Q: The target is a FERM domain-containing protein from Digenea.

Target sequence: MNKKCIDVDVVLLDSTTRCFHLLPRSPGHELYTMVVEHLQLVEYDYFDLEYINKDGLHCWLDHSKAINKQINISKRFLYSFVVKFYTPHPNLLEDELTRYLFALQIKIDLRSGRLQCSESTAALLAAFIVQGKK

Starting minibinder: SALPLEYLRFFVYLLMMEYERSGDGSAESRREYRALQRLYRSLTRQIAEYNAAHPDEPAEPFPRFASR

This is the structural model for those sequences.
Amino acid sequence: MNKKCIDVDVVLLDSTTRCFHLLPRSPGHELYTMVVEHLQLVEYDYFDLEYINKDGLHCWLDHSKAINKQINISKRFLYSFVVKFYTPHPNLLEDELTRYLFALQIKIDLRSGRLQCSESTAALLAAFIVQGKK
Amino acid sequence: SALPLEYLRFFVYLLMMEYERSGDGSAESRREYRALQRLYRSLTRQIAEYNAAHPDEPAEPFPRFASR
């Protein structure tokens, strides 16, 4: 396809990466919508896209700004699809896919150390954290 | 804040749901489930203790923070 599209990679919560093709002036929300549709995610309000800037800081996708005005289009760019909003009441999540994606996010945060827990708690959860029990 | 404890309790709840769905009724499976229940109750107690000690902290109006 020769429409002057750009390629944007998105890391999903299962650690896979998917490439999406956009026009450079597409608003960020178009990318978000493409990811949500790819996942067939109904409860999408909990999730968003983030990228790491040149200073190593996490930044949220700007949904209203053109993609070419928020990322360096001269090279392949990488976003991550992540939980943005948690609920303290997981029984409010109506869809099993949503609960599954939340569990994947928490596993990532525990493995990386971003979410800390006591050694005794970590020992009890170790099999579930490492093996990714489904 | 109590946020880390709430995230841990959330995860334990999801594990308990999975055991309820796929449990095979074995003694080992039931022991694992009871251990998760005890952890859930412990985390609930820790959250309540934290909140009682910090009454001025806002309820979680904002989400999980990416490192911004």
């Amino acid at each position: 396809m020769n429409k002057k599209c750009i390629d944007v990679d998105v890391v999903l919560l299962d650690s896979t990466t998917r490439c999406f093709h956009l026009l450079p002036r597409s608003p960020g929300h178009e990318l978000y919508t493409m990811v949500v549709e790819h996942l067939q995610l109904v409860e999408y309000d909990y999730f968003d896209l983030e990228y790491i800037n040149k200073d190593g800081l996490h930044c949220w996708l700007d949904h209203s700004k053109a993609i070419n005005k928020q990322i360096n289009i001269s090279k392949r760019f990488l976003y991550s699809f992540v939980v943005k909003f948690y609920t303290p009441h997981p029984n409010l999540l109506e869809d099993e896919l949503t609960r599954y994606l939340f569990a994947l996010q928490i596993k990532i945060d525990l493995r990386s150390g971003r979410l800390q827990c006591s050694e005794s708690t970590a020992a009890l959860l170790a099999a579930f954290i490492v093996q990714g029990k489904k | 804040s109590a946020l880390p404890l709430e995230y841990l309790r959330f995860f334990v709840y999801l594990l308990m749901m999975e055991y309820e769905r796929s449990g095979d009724g074995s003694a080992e499976s039931r022991r694992e489930y009871r251990a998760l229940q005890r952890l859930y109750r412990s985390l609930t107690r820790q959250i309540a203790e934290y909140n009682a000690a910090h009454p001025d902290e806002p309820a979680e109006p904002f989400p999980r923070f990416a490192s911004r």

A: All structures here are models, and every effect on binding is a prediction untested by experiment.

Q: What do the binder substitutions F62L and F65D do?

A: They are predicted to strengthen binding, and this variant becomes the reference, the design later steps build on and are compared with. Neither new loop residue holds a steady contact, and F65 only grazes target R114 beforehand. The benefit may be indirect: binder Y7 gains a hydrogen bond to the target's T87 backbone.

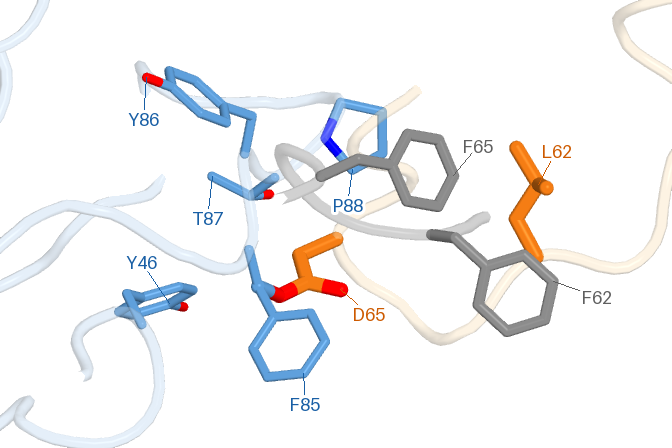
F62L and F65D near target F85 to P88, the old binder overlaid on the new pose, with old side chains gray, new ones orange and target residues blue. Each close-up shows one of several predicted models, with close polar atoms joined by dashes; the description keeps to bonds found in a majority of the models.

Q: What about F11P with R64T?

A: Predicted binding is far weaker, with no reliable placement of the binder. In the reference, F11 sits against target A103, I106, K107 and L110, while R64 has no steady partner. Proline probably both vacates that patch and disrupts the first helix.

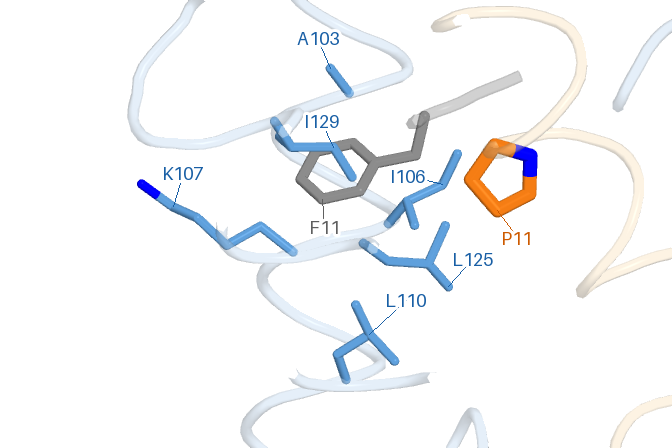
F11P beside target A103, I106, K107 and L110.

Q: And L3D with L15W?

A: This pair is predicted to weaken binding greatly. Binder L3 normally meets target P88, and L15 meets target F128, but the variant cannot be placed with confidence. Charge at one nonpolar contact or bulk at the other could be responsible.

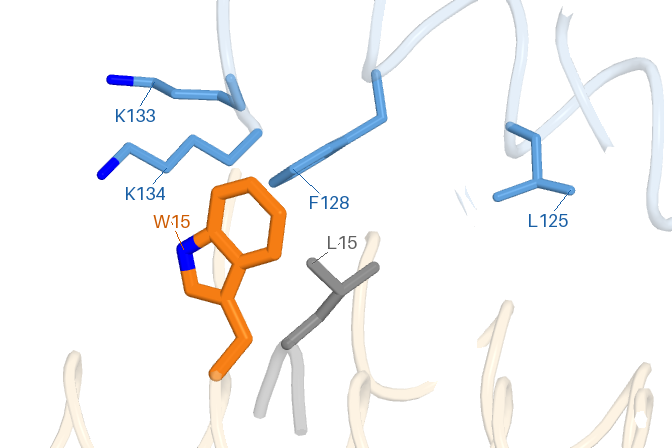
L15W near target L125 and F128.

Q: How do F10Y and L15M fare?

A: Modeled binding drops sharply. Binder F10 touches target P90, N91, L93 and I106, whereas tyrosine keeps only P90; M15 still reaches target F128. The added hydroxyl may suit this largely nonpolar site poorly, though neither substitution is isolated.

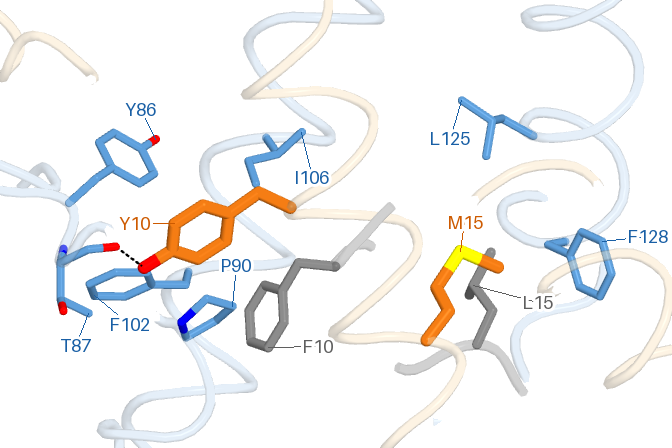
F10Y and L15M with target P90, I106 and F128.

Q: What follows from L36V and D65L?

A: Binding is expected to be much weaker. The binder shifts, position 36 trades a faint contact with target L125 for F128, and L65 brushes target R114. Binder A35 loses target L124, but these changes hardly explain so large a decline.

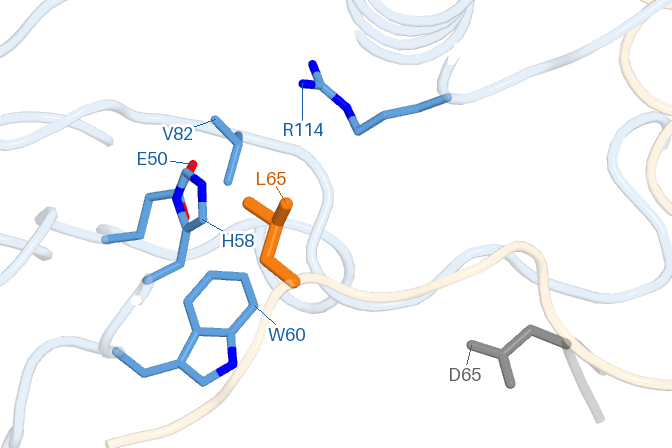
D65L near target W60 and R114, with the old binder overlaid on the new pose.

Q: Suppose L8P accompanies L15M?

A: That step is predicted to weaken binding severely. Binder L8 nestles against target L110, L115 and C117, while proline only skims C117, T121 and L125. M15 retains target F128. Proline lacks the backbone hydrogen that helices use for bonding, so distortion may compound the lost packing.

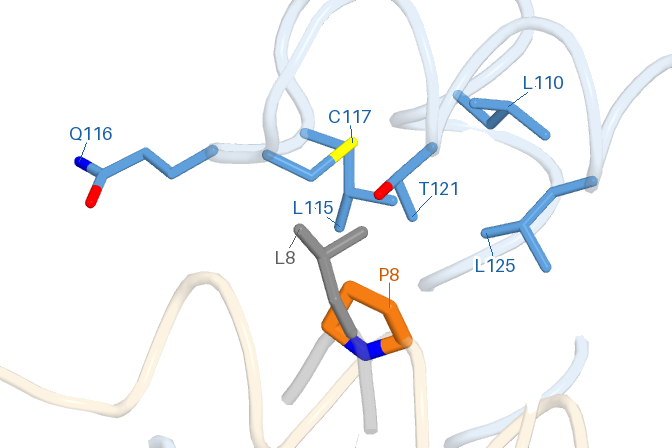
L8P beside target L110, L115 and C117.

Q: What about F10V with D65L?

A: Predicted binding weakens. Valine keeps target P90 and I106 and adds P88, but gives up N91 and L93; L65 finds no steady partner. Binder Y7 also loses its hydrogen bond to target T87, which may contribute.

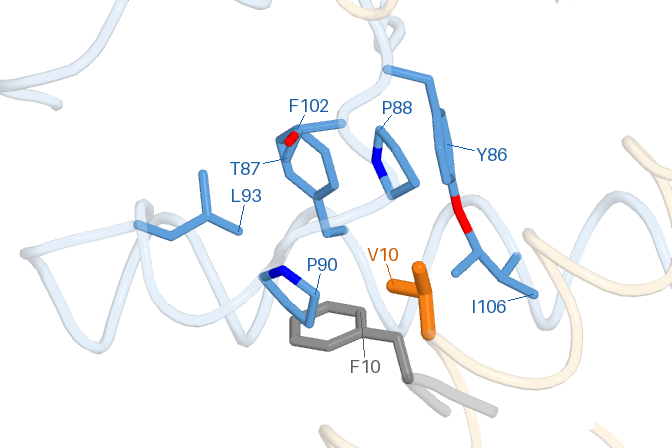
F10V among target P88, P90, L93 and I106.

Q: And F11Q with L14G?

A: The prediction is far weaker binding, without a dependable bound arrangement. Binder F11 and L14 both cover target A103 in the reference. Polar glutamine and tiny, flexible glycine probably strip the helix of much of its hydrophobic face.

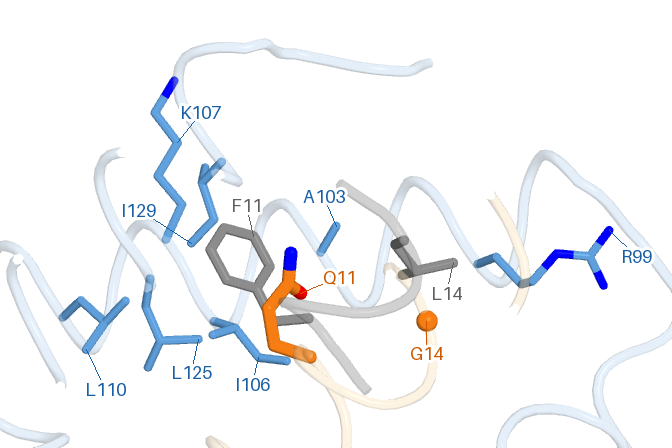
F11Q and L14G facing target A103, I106 and L110.

Q: How about F11R and L39K?

A: These too are predicted to weaken binding greatly, leaving the binder's position uncertain. Besides replacing F11, they remove L39, which rests on target T121, L124 and L125. Burying positive charges there is plausibly costly, especially with position 11 beside target K107.

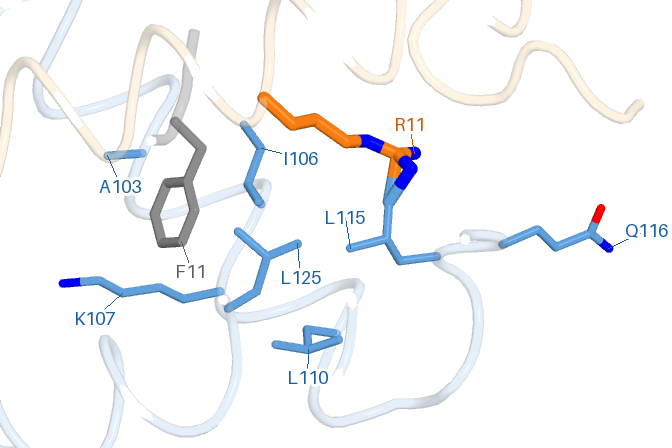
F11R near target I106, K107 and L110.

Q: What happens with L14R and D65M?

A: Computed binding falls steeply, and no convincing complex forms. Binder D65 has no steady contact to lose, whereas L14 lies against target A103. Long, charged arginine may fit badly there, although methionine could share the blame.

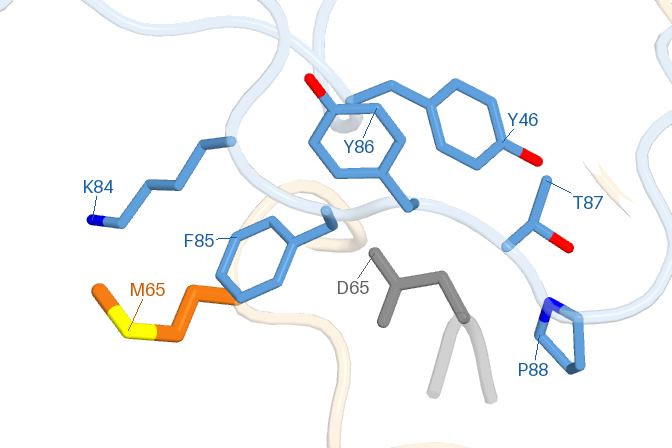
D65M with target K84 to P88, the variant overlaid on the reference pose.

Q: What do Y7I and S67T do?

A: They are predicted to strengthen binding, and both enter the reference. Isoleucine gives up tyrosine's hydrogen bond to target T87 and contacts with P90 and F102, keeps Y86 and I106, and adds L115. The binder shifts, and its F10 gains target Y86, T87 and F102. Position 67 has no steady contact either way, suggesting that the smaller residue at 7 lets the helix settle better.

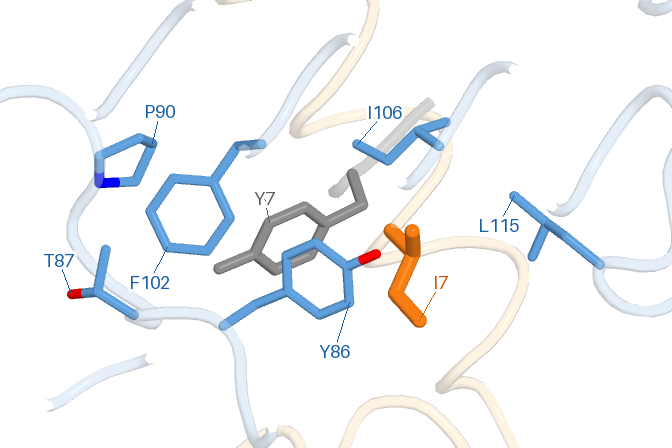
Y7I among target Y86, T87, I106 and L115.

Q: And F10M with Y13L?

A: Predicted binding is about unchanged, so the reference stands. Methionine keeps most of phenylalanine's partners, exchanging target T87 for P88, while L13 holds target P90 but loses N91. Neither position seems to require an aromatic ring.

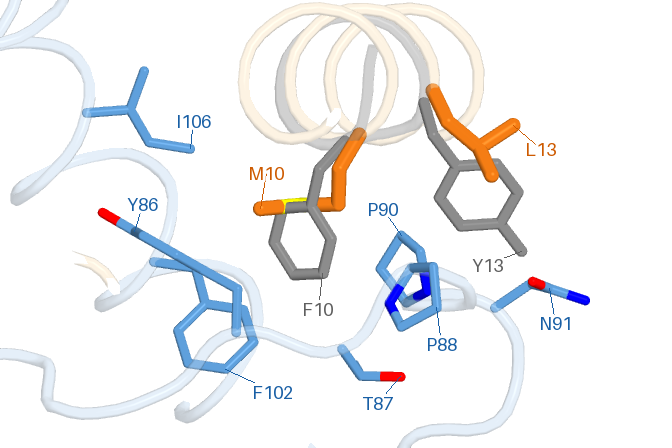
F10M and Y13L near target Y86, P90 and N91.

Q: What comes of F10I and T67L?

A: Modeled binding strengthens, and both substitutions carry forward. I10 retains target Y86, P90 and I106 while releasing T87 and F102. Unlike threonine, L67 engages target R114 and L115, and binder E60 and D65 gain target P88 and W60, respectively. A better anchored tail may help, but the two effects are not separated.

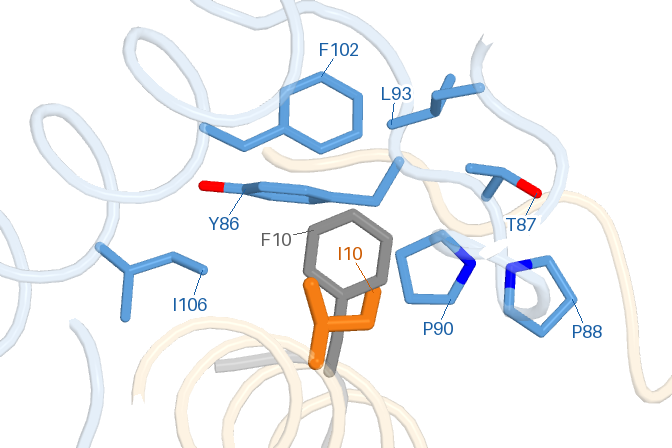
F10I beside target Y86, P90 and I106.

Q: How do Y13Q and L39E compare?

A: Expected binding stays about level, and neither is kept. Q13 hydrogen-bonds to target N91, which tyrosine simply touches; E39 hydrogen-bonds to target T121 but loses leucine's contact with L125. The new bonds may offset the losses, which include binder R21's salt bridge to target E96.

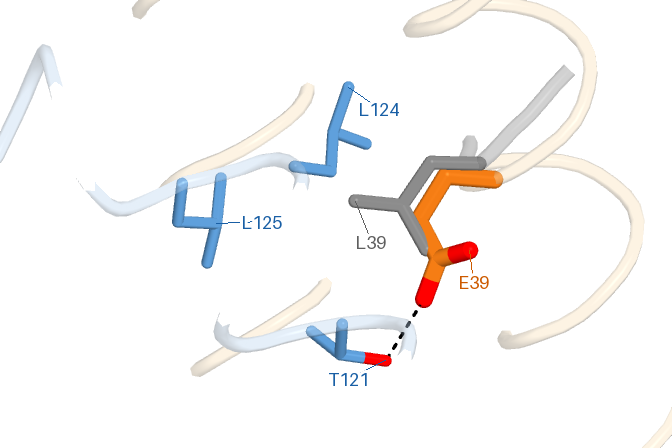
L39E beside target T121, L124 and L125.

Q: What about L62M with P63D?

A: This step is predicted to weaken binding. By now, binder L62 lies along target Y86, T87 and P88. Methionine preserves the backbone hydrogen bond to Y86 but loses T87, and D63 keeps proline's contact with target F85. Binder E60 and P61 lose contacts, perhaps because the loop loosens without its rigid P63.

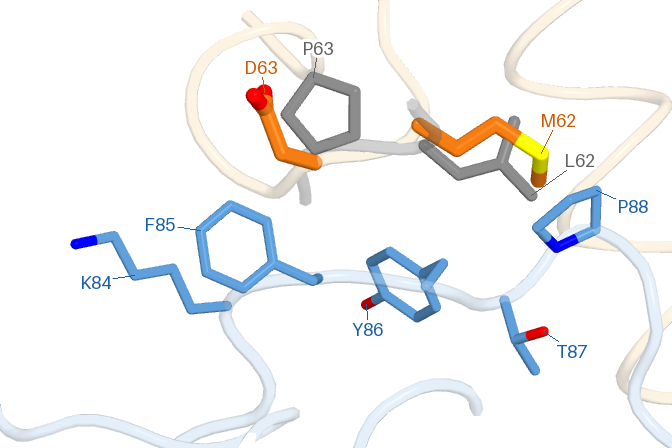
L62M and P63D along target K84 to P88.

Q: And I10K with Y13T?

A: Much weaker binding is predicted, with no trustworthy placement. Binder I10 occupies the patch formed by target Y86, P90 and I106, and Y13 covers target P90 and N91. Since other variants tolerate changes at 13, burying lysine's charge is the likelier cause.

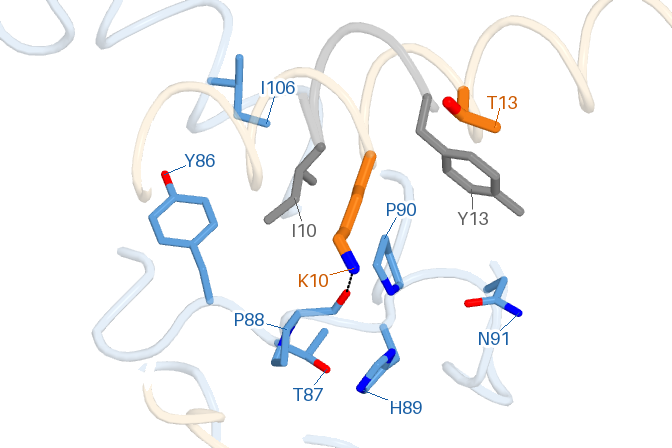
I10K and Y13T near target Y86, P90, N91 and I106.

Q: Which design is best overall?

A: The one carrying Y7I, F10I, F62L, F65D and S67L. It is predicted to bind far more strongly than the start, with a confidently modeled interface.

Its sequence: SALPLEILRIFVYLLMMEYERSGDGSAESRREYRALQRLYRSLTRQIAEYNAAHPDEPAEPLPRDALR

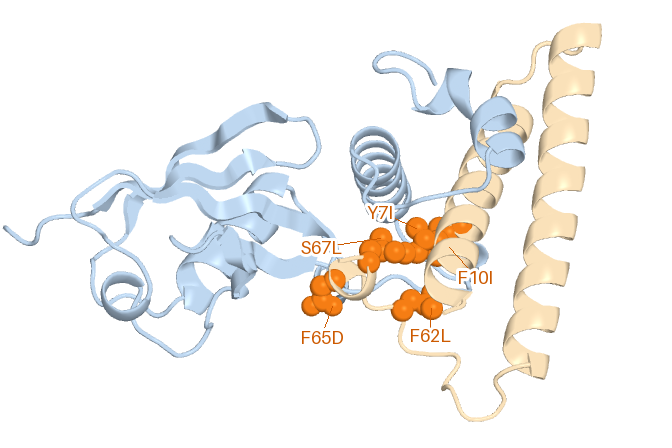
The whole final complex, with the target pale blue, the binder pale orange and side chains that differ from the start as orange spheres.

Q: What does this target want from a binder?

A: The predictions favor a hydrophobic face on the first helix: isoleucines at 7 and 10 against target Y86 and I106, leucine at 8 against L115 and C117, phenylalanine at 11 against I106 and L110, and leucines at 14 and 15 against A103 and F128. From the second helix, binder L36 and L39 cover the target's T121 to F128 stretch.

In the favored tail, binder L62 and R64 form backbone hydrogen bonds with target Y86 and K84, R64 forms a salt bridge with target D109, and L67 rests on target R114 and L115.

Because substitutions come in pairs, individual preferences remain inferences. Hydrogen-bonding side chains appear tolerable at binder positions 13 and 39. The predictions argue against proline at 8 or 11, glycine at 14, and polar or positively charged replacements at 10, 11 and 14.